User: A tryptophan, with a phenylalanine beside it, sits in a strand at the site I'm looking at on the target, Cupin.

Target sequence: MAHAEHKNLSSPDETRTFGHGKAELIQIGGGTIGRLTLEPGWRWSQDVKPLAGTAWCEAPHFQYQVSGRLHVVMEDGIEFDLGPGDVSVLPSGHDAWVIGDDPVVLVDWFGASNYAKA

Starting minibinder: SEEEEQEAMKDMMFNMFARIFQRFQRRQKRRRAGAGGEELAELDALMEEFIYYGAQFAFALQRRDFREAARALRRLERL

Predicted structure:
């Protein structure tokens, strides 16, 4: 039977850290939601790749971007920017980095459980 | 194995979700380019609906509830 649940990402069930950032994770509704805070200078291929061990981020994402600007490059060469208010669905096979001097904060409904996992 | 089959199903369904989102987003962009305030409100409501069913899809897929995930995809396809 489904029950009402509530949690706060500022009191996460788990925090994972990496260069220039962190992922704060909660388990809720049978799944995982994450909040990623990515500081200026963050790049997946430099800061997360050493932990993941893959050439590209293989975690698919369903995300909402709260703040900051993020550049995304897909393995097939397609690229785009994300900014505040954007909703994105990213297939496996991407790199990304923070643009500018403001941190990126985003919420991820899919893929967060495996993000930056050693 | 069953685990390998379930992972392949997850990958396939997520790729379907990504394609549905891409088509939805292109329609949103086209319609917004010429829209007045009332049409913009309608388009915002459709985006809210997409997020609602997208979250249902994402959680169903994480639970390996492929029947519920497929139902969510069919709803999303109609947006």
């Amino acid at each position: 039977m489904a029950h009402a649940e509530h949690k706060n990402l500022s009191s996460p069930d788990e925090t994972r850290t990496f260069g220039h950032g962190k992922a704060e994770l909660i388990q809720i509704g049978g799944g995982t939601i994450g909040r990623l805070t990515l500081e200026p200078g963050w790049r997946w291929s430099q800061d997360v790749k050493p932990l993941a061990g893959t050439a590209w981020c293989e975690a698919p994402h369903f995300q909402y971007q709260v703040s900051g600007r993020l550049h995304v490059v897909m393995e097939d060469g397609i690229e785009f920017d994300l900014g505040p208010g954007d909703v994105s669905v990213l297939p496996s096979g991407h790199d990304a980095w923070v643009i500018g001097d403001d941190p990126v904060v985003l919420v991820d409904w899919f893929g967060a459980s495996n993000y930056a996992k050693a | 194995s069953e685990e390998e089959e379930q992972e392949a199903m997850k990958d396939m369904m997520f790729n379907m979700f990504a394609r549905i989102f891409q088509r939805f987003q292109r329609r949103q962009k086209r319609r917004r380019a010429g829209a007045g305030g009332e049409e913009l409100a309608e388009l915002d409501a459709l985006m809210e609906e997409f997020i609602y069913y997208g979250a249902q899809f994402a959680f169903a897929l994480q639970r390996r509830d492929f029947r519920e995930a497929a139902r969510a995809l069919r709803r999303l396809e109609r947006l």

How do they meet?

Reply: Every structure and binding outcome here is a computer prediction, not a measurement. From the binder's first helix, Phe14, Phe17 and Phe21 cover a target patch around Phe62 and Val89. Its second helix reaches the target's Trp109, Phe110 and a glycine-rich turn.

User: Is replacing three binder residues, A18L, A58W and R63Y, neutral for binding?

Reply: No, it's predicted to be very detrimental. Originally, binder Ala18 grazes target Val89 and Pro91, Ala58 rests against target Phe110, and Arg63 hydrogen-bonds to the target's Gly29 backbone. The variant has no reliable placement. Enlarging the alanines may crowd the interface, though no single replacement can be blamed.

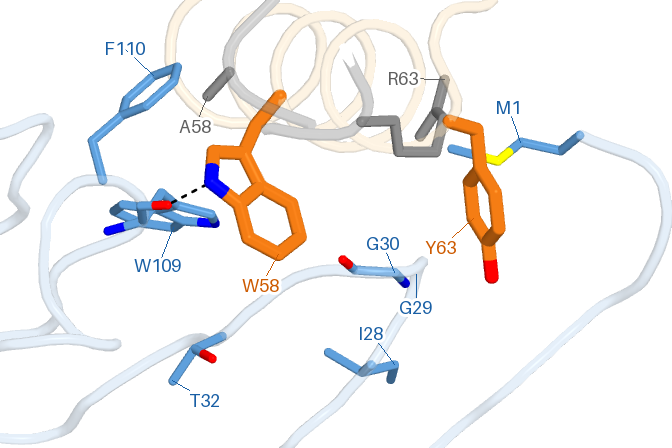
A58W and R63Y near target Gly29, Trp109 and Phe110, with old side chains gray, new ones orange and target residues blue. The close-ups each come from a single predicted structure, whose polar contacts are dashed; only those that persist from model to model count as bonds in the text.

User: Should I expect D44E to boost binding?

Reply: No, expect about the same. This second-helix position keeps its negative charge, and neither side chain holds a contact with the target.

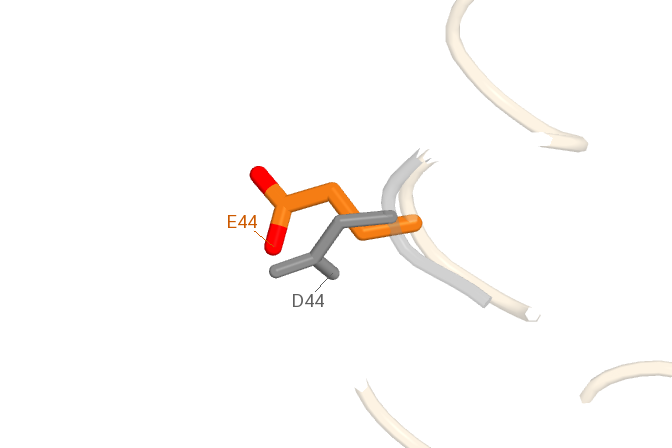
D44E, with no target residue close enough to draw.

User: Does E49R make this a weaker binder?

Reply: No, predicted binding is essentially unchanged. Neither glutamate nor arginine engages the target from this spot on the second helix, which probably explains why reversing the charge is tolerated.

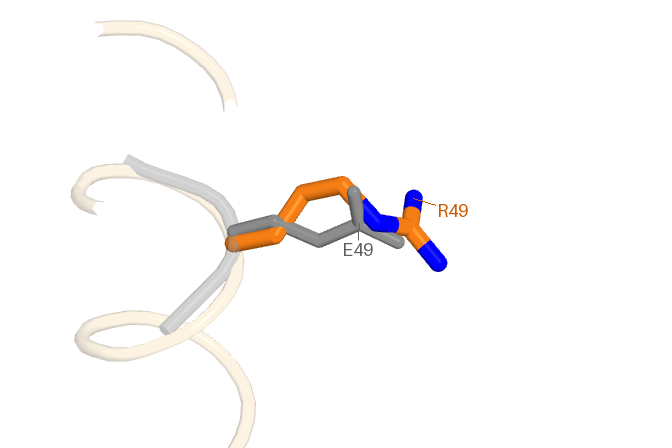
E49R, with no target residue within drawing range.

User: Is F59M a neutral change?

Reply: No, it's predicted to be highly beneficial, and this variant becomes the current lead. On the binder's second helix, Phe59 lies against target Gly31 and Ile33. Methionine keeps both and also reaches target Ile28. A flexible hydrophobic chain may settle beside this turn more easily than a rigid ring.

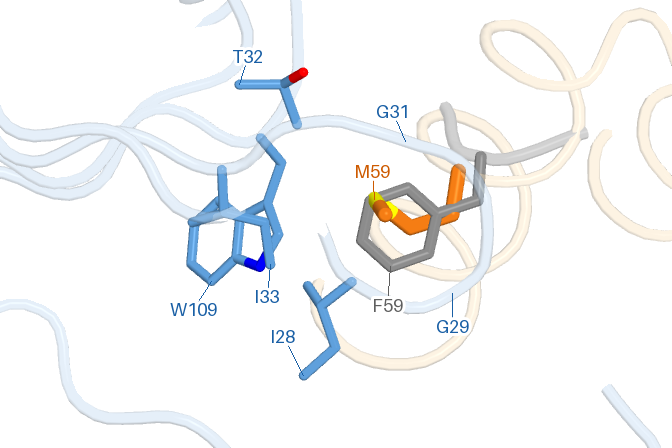
F59M beside target Ile28, Gly31 and Ile33.

User: Should F21S, Q62D and E68R boost binding?

Reply: No, expect a steep decline. Binder Phe21 covers target Val87, Ser88 and Val89, while serine keeps only Val89. Binder Gln62 hydrogen-bonds to the backbones of target Thr32 and Trp109; the shorter aspartate keeps only the Thr32 bond and loses the surrounding packing. Position 68, on the third helix, makes no lasting contact either way. Binder Gln25 gains a bond to target Val87's backbone, but binder Met59 loses target Ile33. Together, the losses probably outweigh that gain.

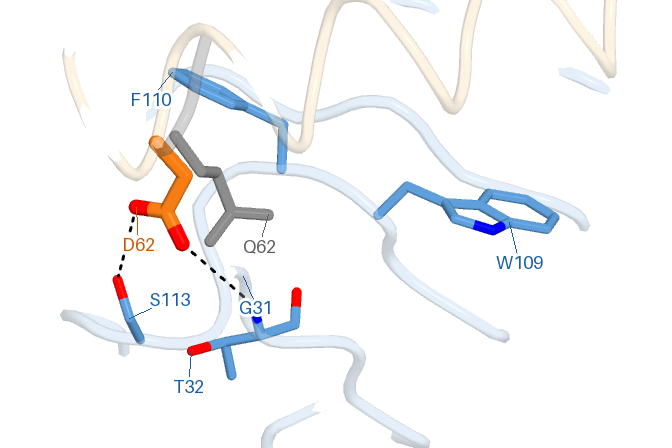
Q62D near target Thr32, Trp109 and Phe110.

User: Do F17N, F21E, M59L and R63Q weaken the binder?

Reply: Yes, it's predicted to be far weaker. In the current lead, Phe17 meets target Phe62 and Val89, Phe21 covers the target's Val87 strand, and Met59 and Arg63 flank the turn. The variant's contacts are uncertain. Putting polar groups over a hydrophobic patch is a plausible cause, but the four effects can't be separated.

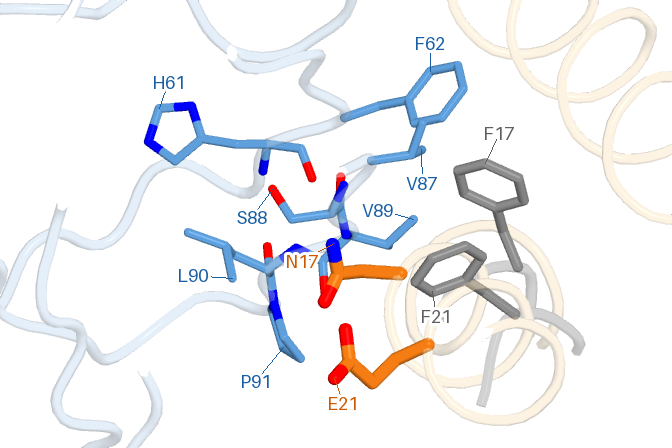
F17N and F21E, overlaid on the earlier pose, near target Phe62, Val87 and Val89.

User: Is F21I alone neutral?

Reply: No, the computed effect is severely detrimental, and no convincing bound arrangement emerges. Isoleucine is still hydrophobic, so that property alone seems insufficient. Its shorter, branched chain probably can't spread across target Val87, Ser88 and Val89 as the flat ring does.

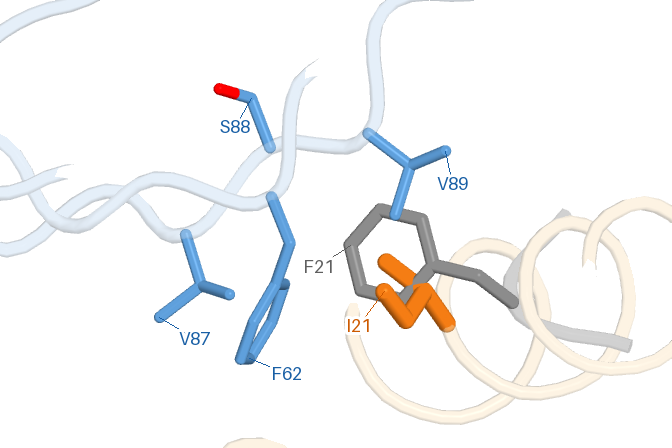
F21I beside target Val87, Ser88 and Val89.

User: Should I expect a boost from A58K?

Reply: No, expect a large drop. Binder Ala58 tucks its methyl group against target Trp109 and Phe110. The lysine variant can't be placed with confidence, suggesting that a long, charged chain fits poorly against those rings.

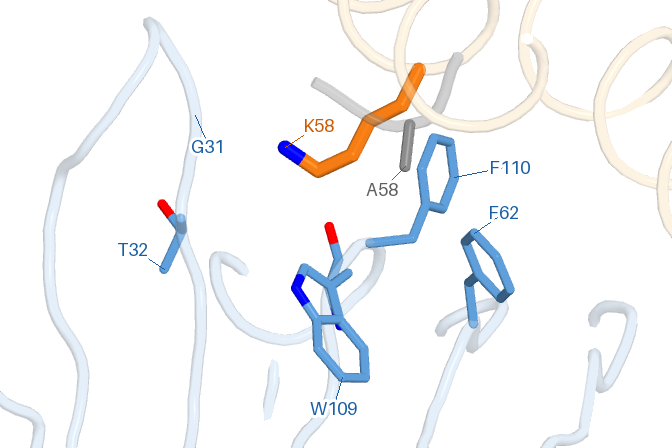
A58K near target Trp109 and Phe110.

User: Do F17V, A55Y and R63I make a weaker binder?

Reply: Yes, much weaker in the prediction, with no dependable pose. Valine removes the ring facing target Phe62 and Val89, tyrosine adds bulk where binder Ala55 meets target Trp109, and isoleucine's side chain can't hydrogen-bond to target Gly29. Any of these could contribute.

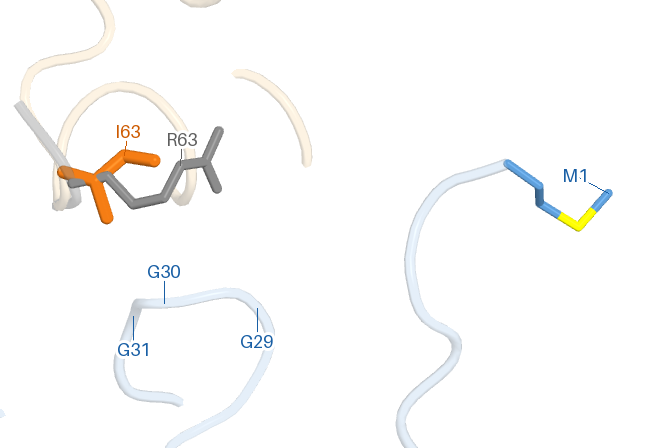
R63I beside target Gly29, Gly30 and Gly31.

User: Are F14Y, Q25L, A55G and Q62K neutral together?

Reply: No, they're predicted to be very harmful. Binder Phe14 nestles among target Pro60, His61, Val89 and Phe110, while binder Gln25 only brushes target Val87. The new contacts are unresolved. Possible costs include burying tyrosine's hydroxyl, losing alanine's methyl against target Trp109, and disrupting binder Gln62's hydrogen bonds.

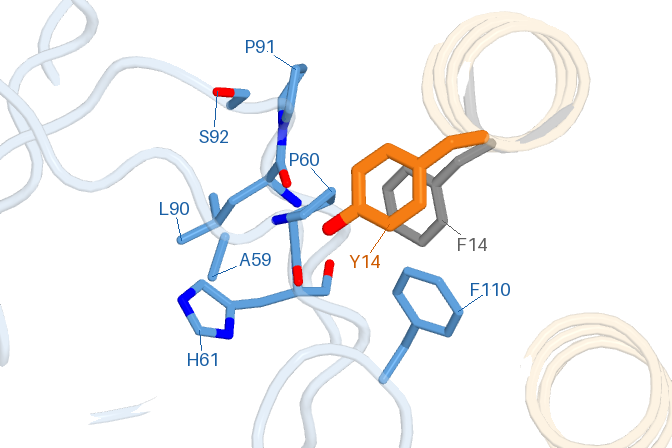
F14Y, overlaid on the earlier pose, near target Pro60, His61 and Phe110.

User: Should F14W improve binding?

Reply: No, expect a decline. Tryptophan keeps all of phenylalanine's partners and adds target Phe62, so the contacts don't explain the loss. Perhaps the larger ring fits less comfortably; touching more of the target needn't help.

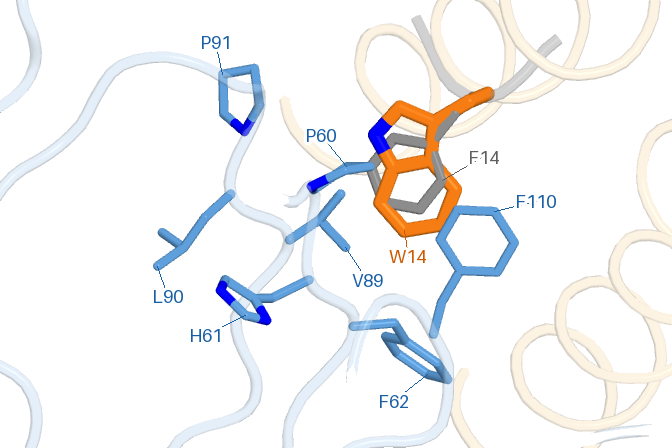
F14W among target Pro60, His61, Phe62, Val89 and Phe110.

User: Does I51T weaken binding?

Reply: Yes, modelled binding is weaker. Ile51, on the binder's second helix, presses against target Val87, whereas threonine only skims that valine and target Phe62. The smaller, polar side chain probably covers this hydrophobic surface less well.

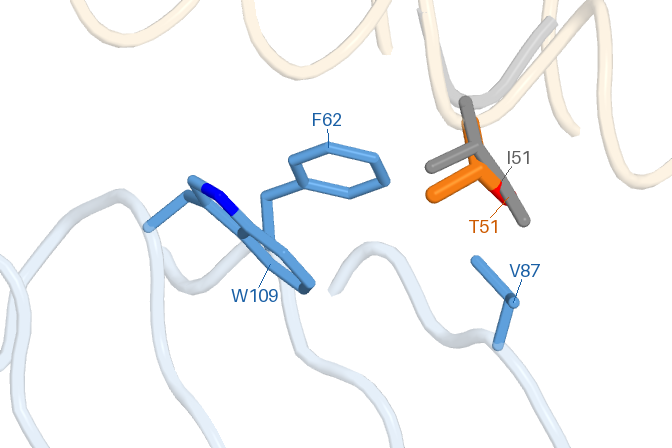
I51T near target Phe62, Val87 and Trp109.

User: Is the combination of K10P, F21R and L61A neutral?

Reply: No, it's predicted to be strongly detrimental, with no trustworthy placement. In the current lead, Lys10 grazes target Phe110 and Leu61 leans on it. Proline could distort the first helix, arginine puts charge by the target's valines, and alanine shortens the reach toward Phe110. Their individual shares are unknown.

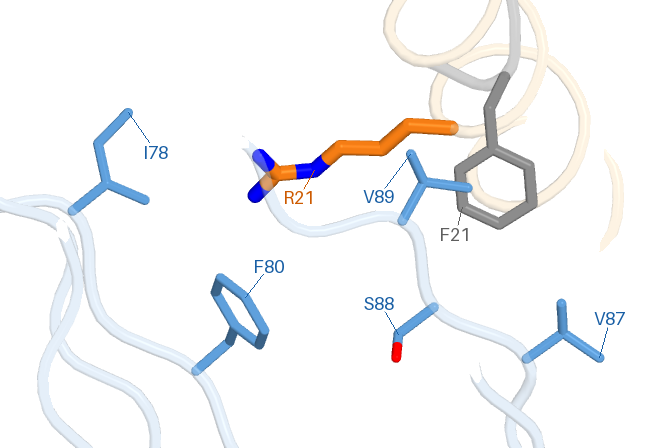
F21R, overlaid on the earlier pose, near target Val87, Ser88 and Val89.

User: Should I expect gains from F14Y, L61M, Q62M and E68S?

Reply: No, expect a sharp decline. Binder Phe14, Leu61 and Gln62 all touch target Phe110, while binder Glu68 has no stable partner. The variant's pose is uncertain, but changing so much around one ring may spoil the fit, and methionine can't reproduce glutamine's hydrogen bonds.

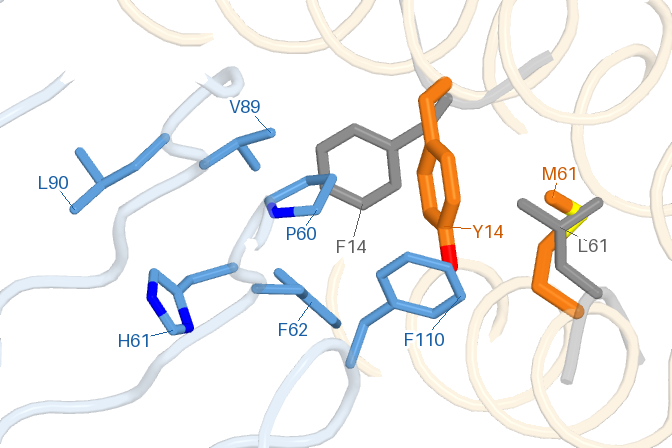
F14Y and L61M, overlaid on the earlier pose, near target Pro60, Val89 and Phe110.

User: Do G34R, M59L and A72G make the binder weaker?

Reply: No, it's predicted to be stronger, and all three join the current lead. Leucine stays against target Gly31 and Ile33 but gives up methionine's contact with target Ile28. Binder positions 34 and 72, on the first and third helices, have no persistent target contact before or after. The contacts don't account for the gain, and no one replacement can take the credit.

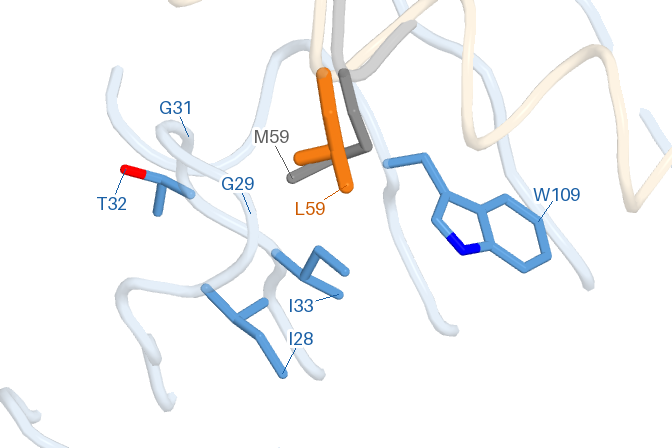
M59L beside target Ile28, Gly31 and Ile33.

User: Are K10I, D44E, Q56Y and L76T neutral as far as binding goes?

Reply: No, they're predicted to be beneficial, and all four are carried forward. Binder Ile10 only brushes target Phe110, as lysine does, and the other positions remain without steady contacts. D44E alone looks neutral in the starting design, hinting that the benefit lies among the others, but the interface shows no clear cause.

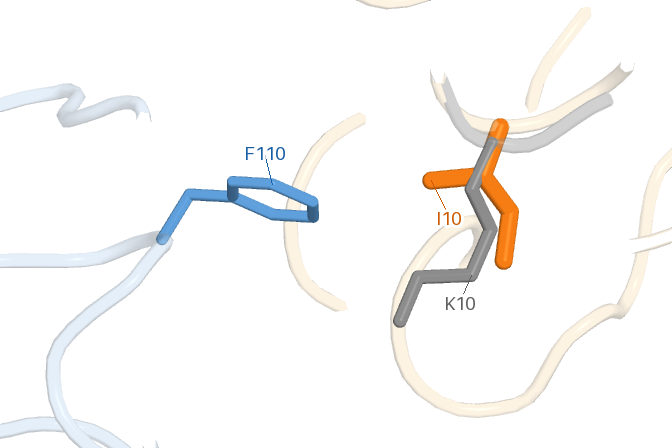
K10I near target Phe110.

User: Should going back with I10K, Y56Q and L59M boost binding?

Reply: No, expect a decline. Methionine regains target Ile28, binder position 10 still grazes target Phe110, and position 56 still has no firm partner. At least one of the current lead's Ile10, Tyr56 and Leu59 therefore seems useful, though the contacts don't reveal which.

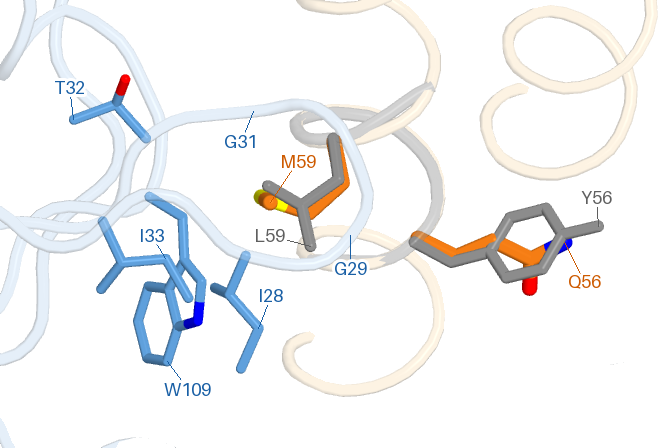
L59M and Y56Q, with target Ile28, Gly31 and Ile33.

User: Does A55Y alone weaken the binder?

Reply: Yes, predicted binding is far weaker. Binder Ala55 sits against target Trp109, and with tyrosine there is no credible bound arrangement. Like Ala58 one helical turn away, it probably occupies a space too tight for a large side chain.

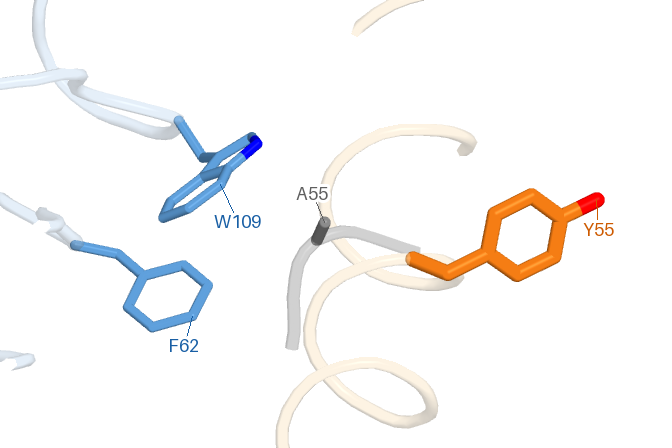
A55Y, overlaid on the earlier pose, near target Phe62 and Trp109.

User: Is combining F17Y, F50T, A58G and L61Y neutral?

Reply: No, it's computed to be very detrimental, leaving the new contacts unclear. In the current lead, Phe17 and, faintly, Phe50 meet target Phe62, while Ala58 and Leu61 meet target Phe110. The tyrosines bring hydroxyls to a hydrophobic surface, threonine removes a ring, and glycine may loosen the helix. Any mix of these could be responsible.

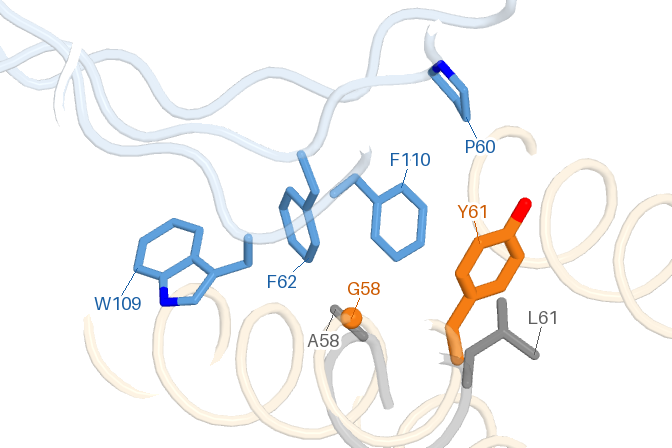
A58G and L61Y near target Trp109 and Phe110.

User: Which design comes out best overall?

Reply: The one carrying K10I, G34R, D44E, Q56Y, F59L, A72G and L76T. It's predicted to bind far better than the start, with a confidently modelled interface.

Final sequence: SEEEEQEAMIDMMFNMFARIFQRFQRRQKRRRARAGGEELAELEALMEEFIYYGAYFALALQRRDFREAARGLRRTERL

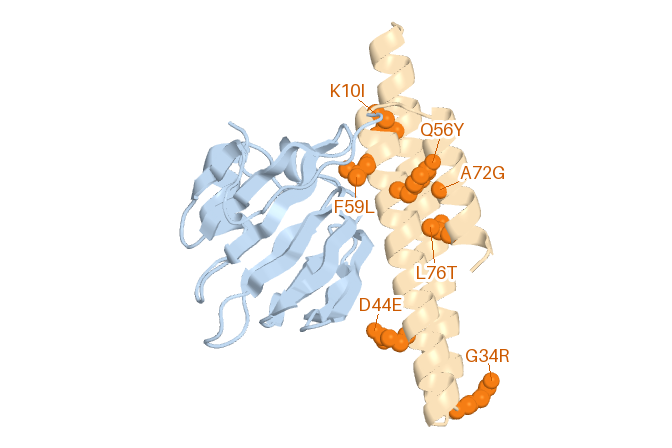
The final complex, with the target pale blue, the binder pale orange and side chains that differ from the start as orange spheres.

User: What does this target want from a binder?

Reply: The predictions favor a closely fitted hydrophobic face. On the binder's first helix, that means Phe14, Phe17 and Phe21 surrounding target Val89. Even tryptophan at 14 or isoleucine at 21 fares worse.

On the second helix, they favor hydrophobic Met47 and Ile51 against target Val87, small Ala55 and Ala58 against target Trp109, and Leu61 against target Phe110. Binder position 59 suits a nonaromatic hydrophobic chain beside target Gly31 and Ile33: methionine beats phenylalanine, and the best design has leucine. Binder Gln62 supplies hydrogen bonds to the target backbone at Thr32 and Trp109, and Arg63 does so at Gly29. The evidence is less direct for binder positions 17, 61, 62 and 63, which change only alongside others, and for 47, which never changes.

The predictions argue against bulky replacements for those two alanines, polar or charged groups over the target's valines, and giving up the hydrogen bonds to its backbone.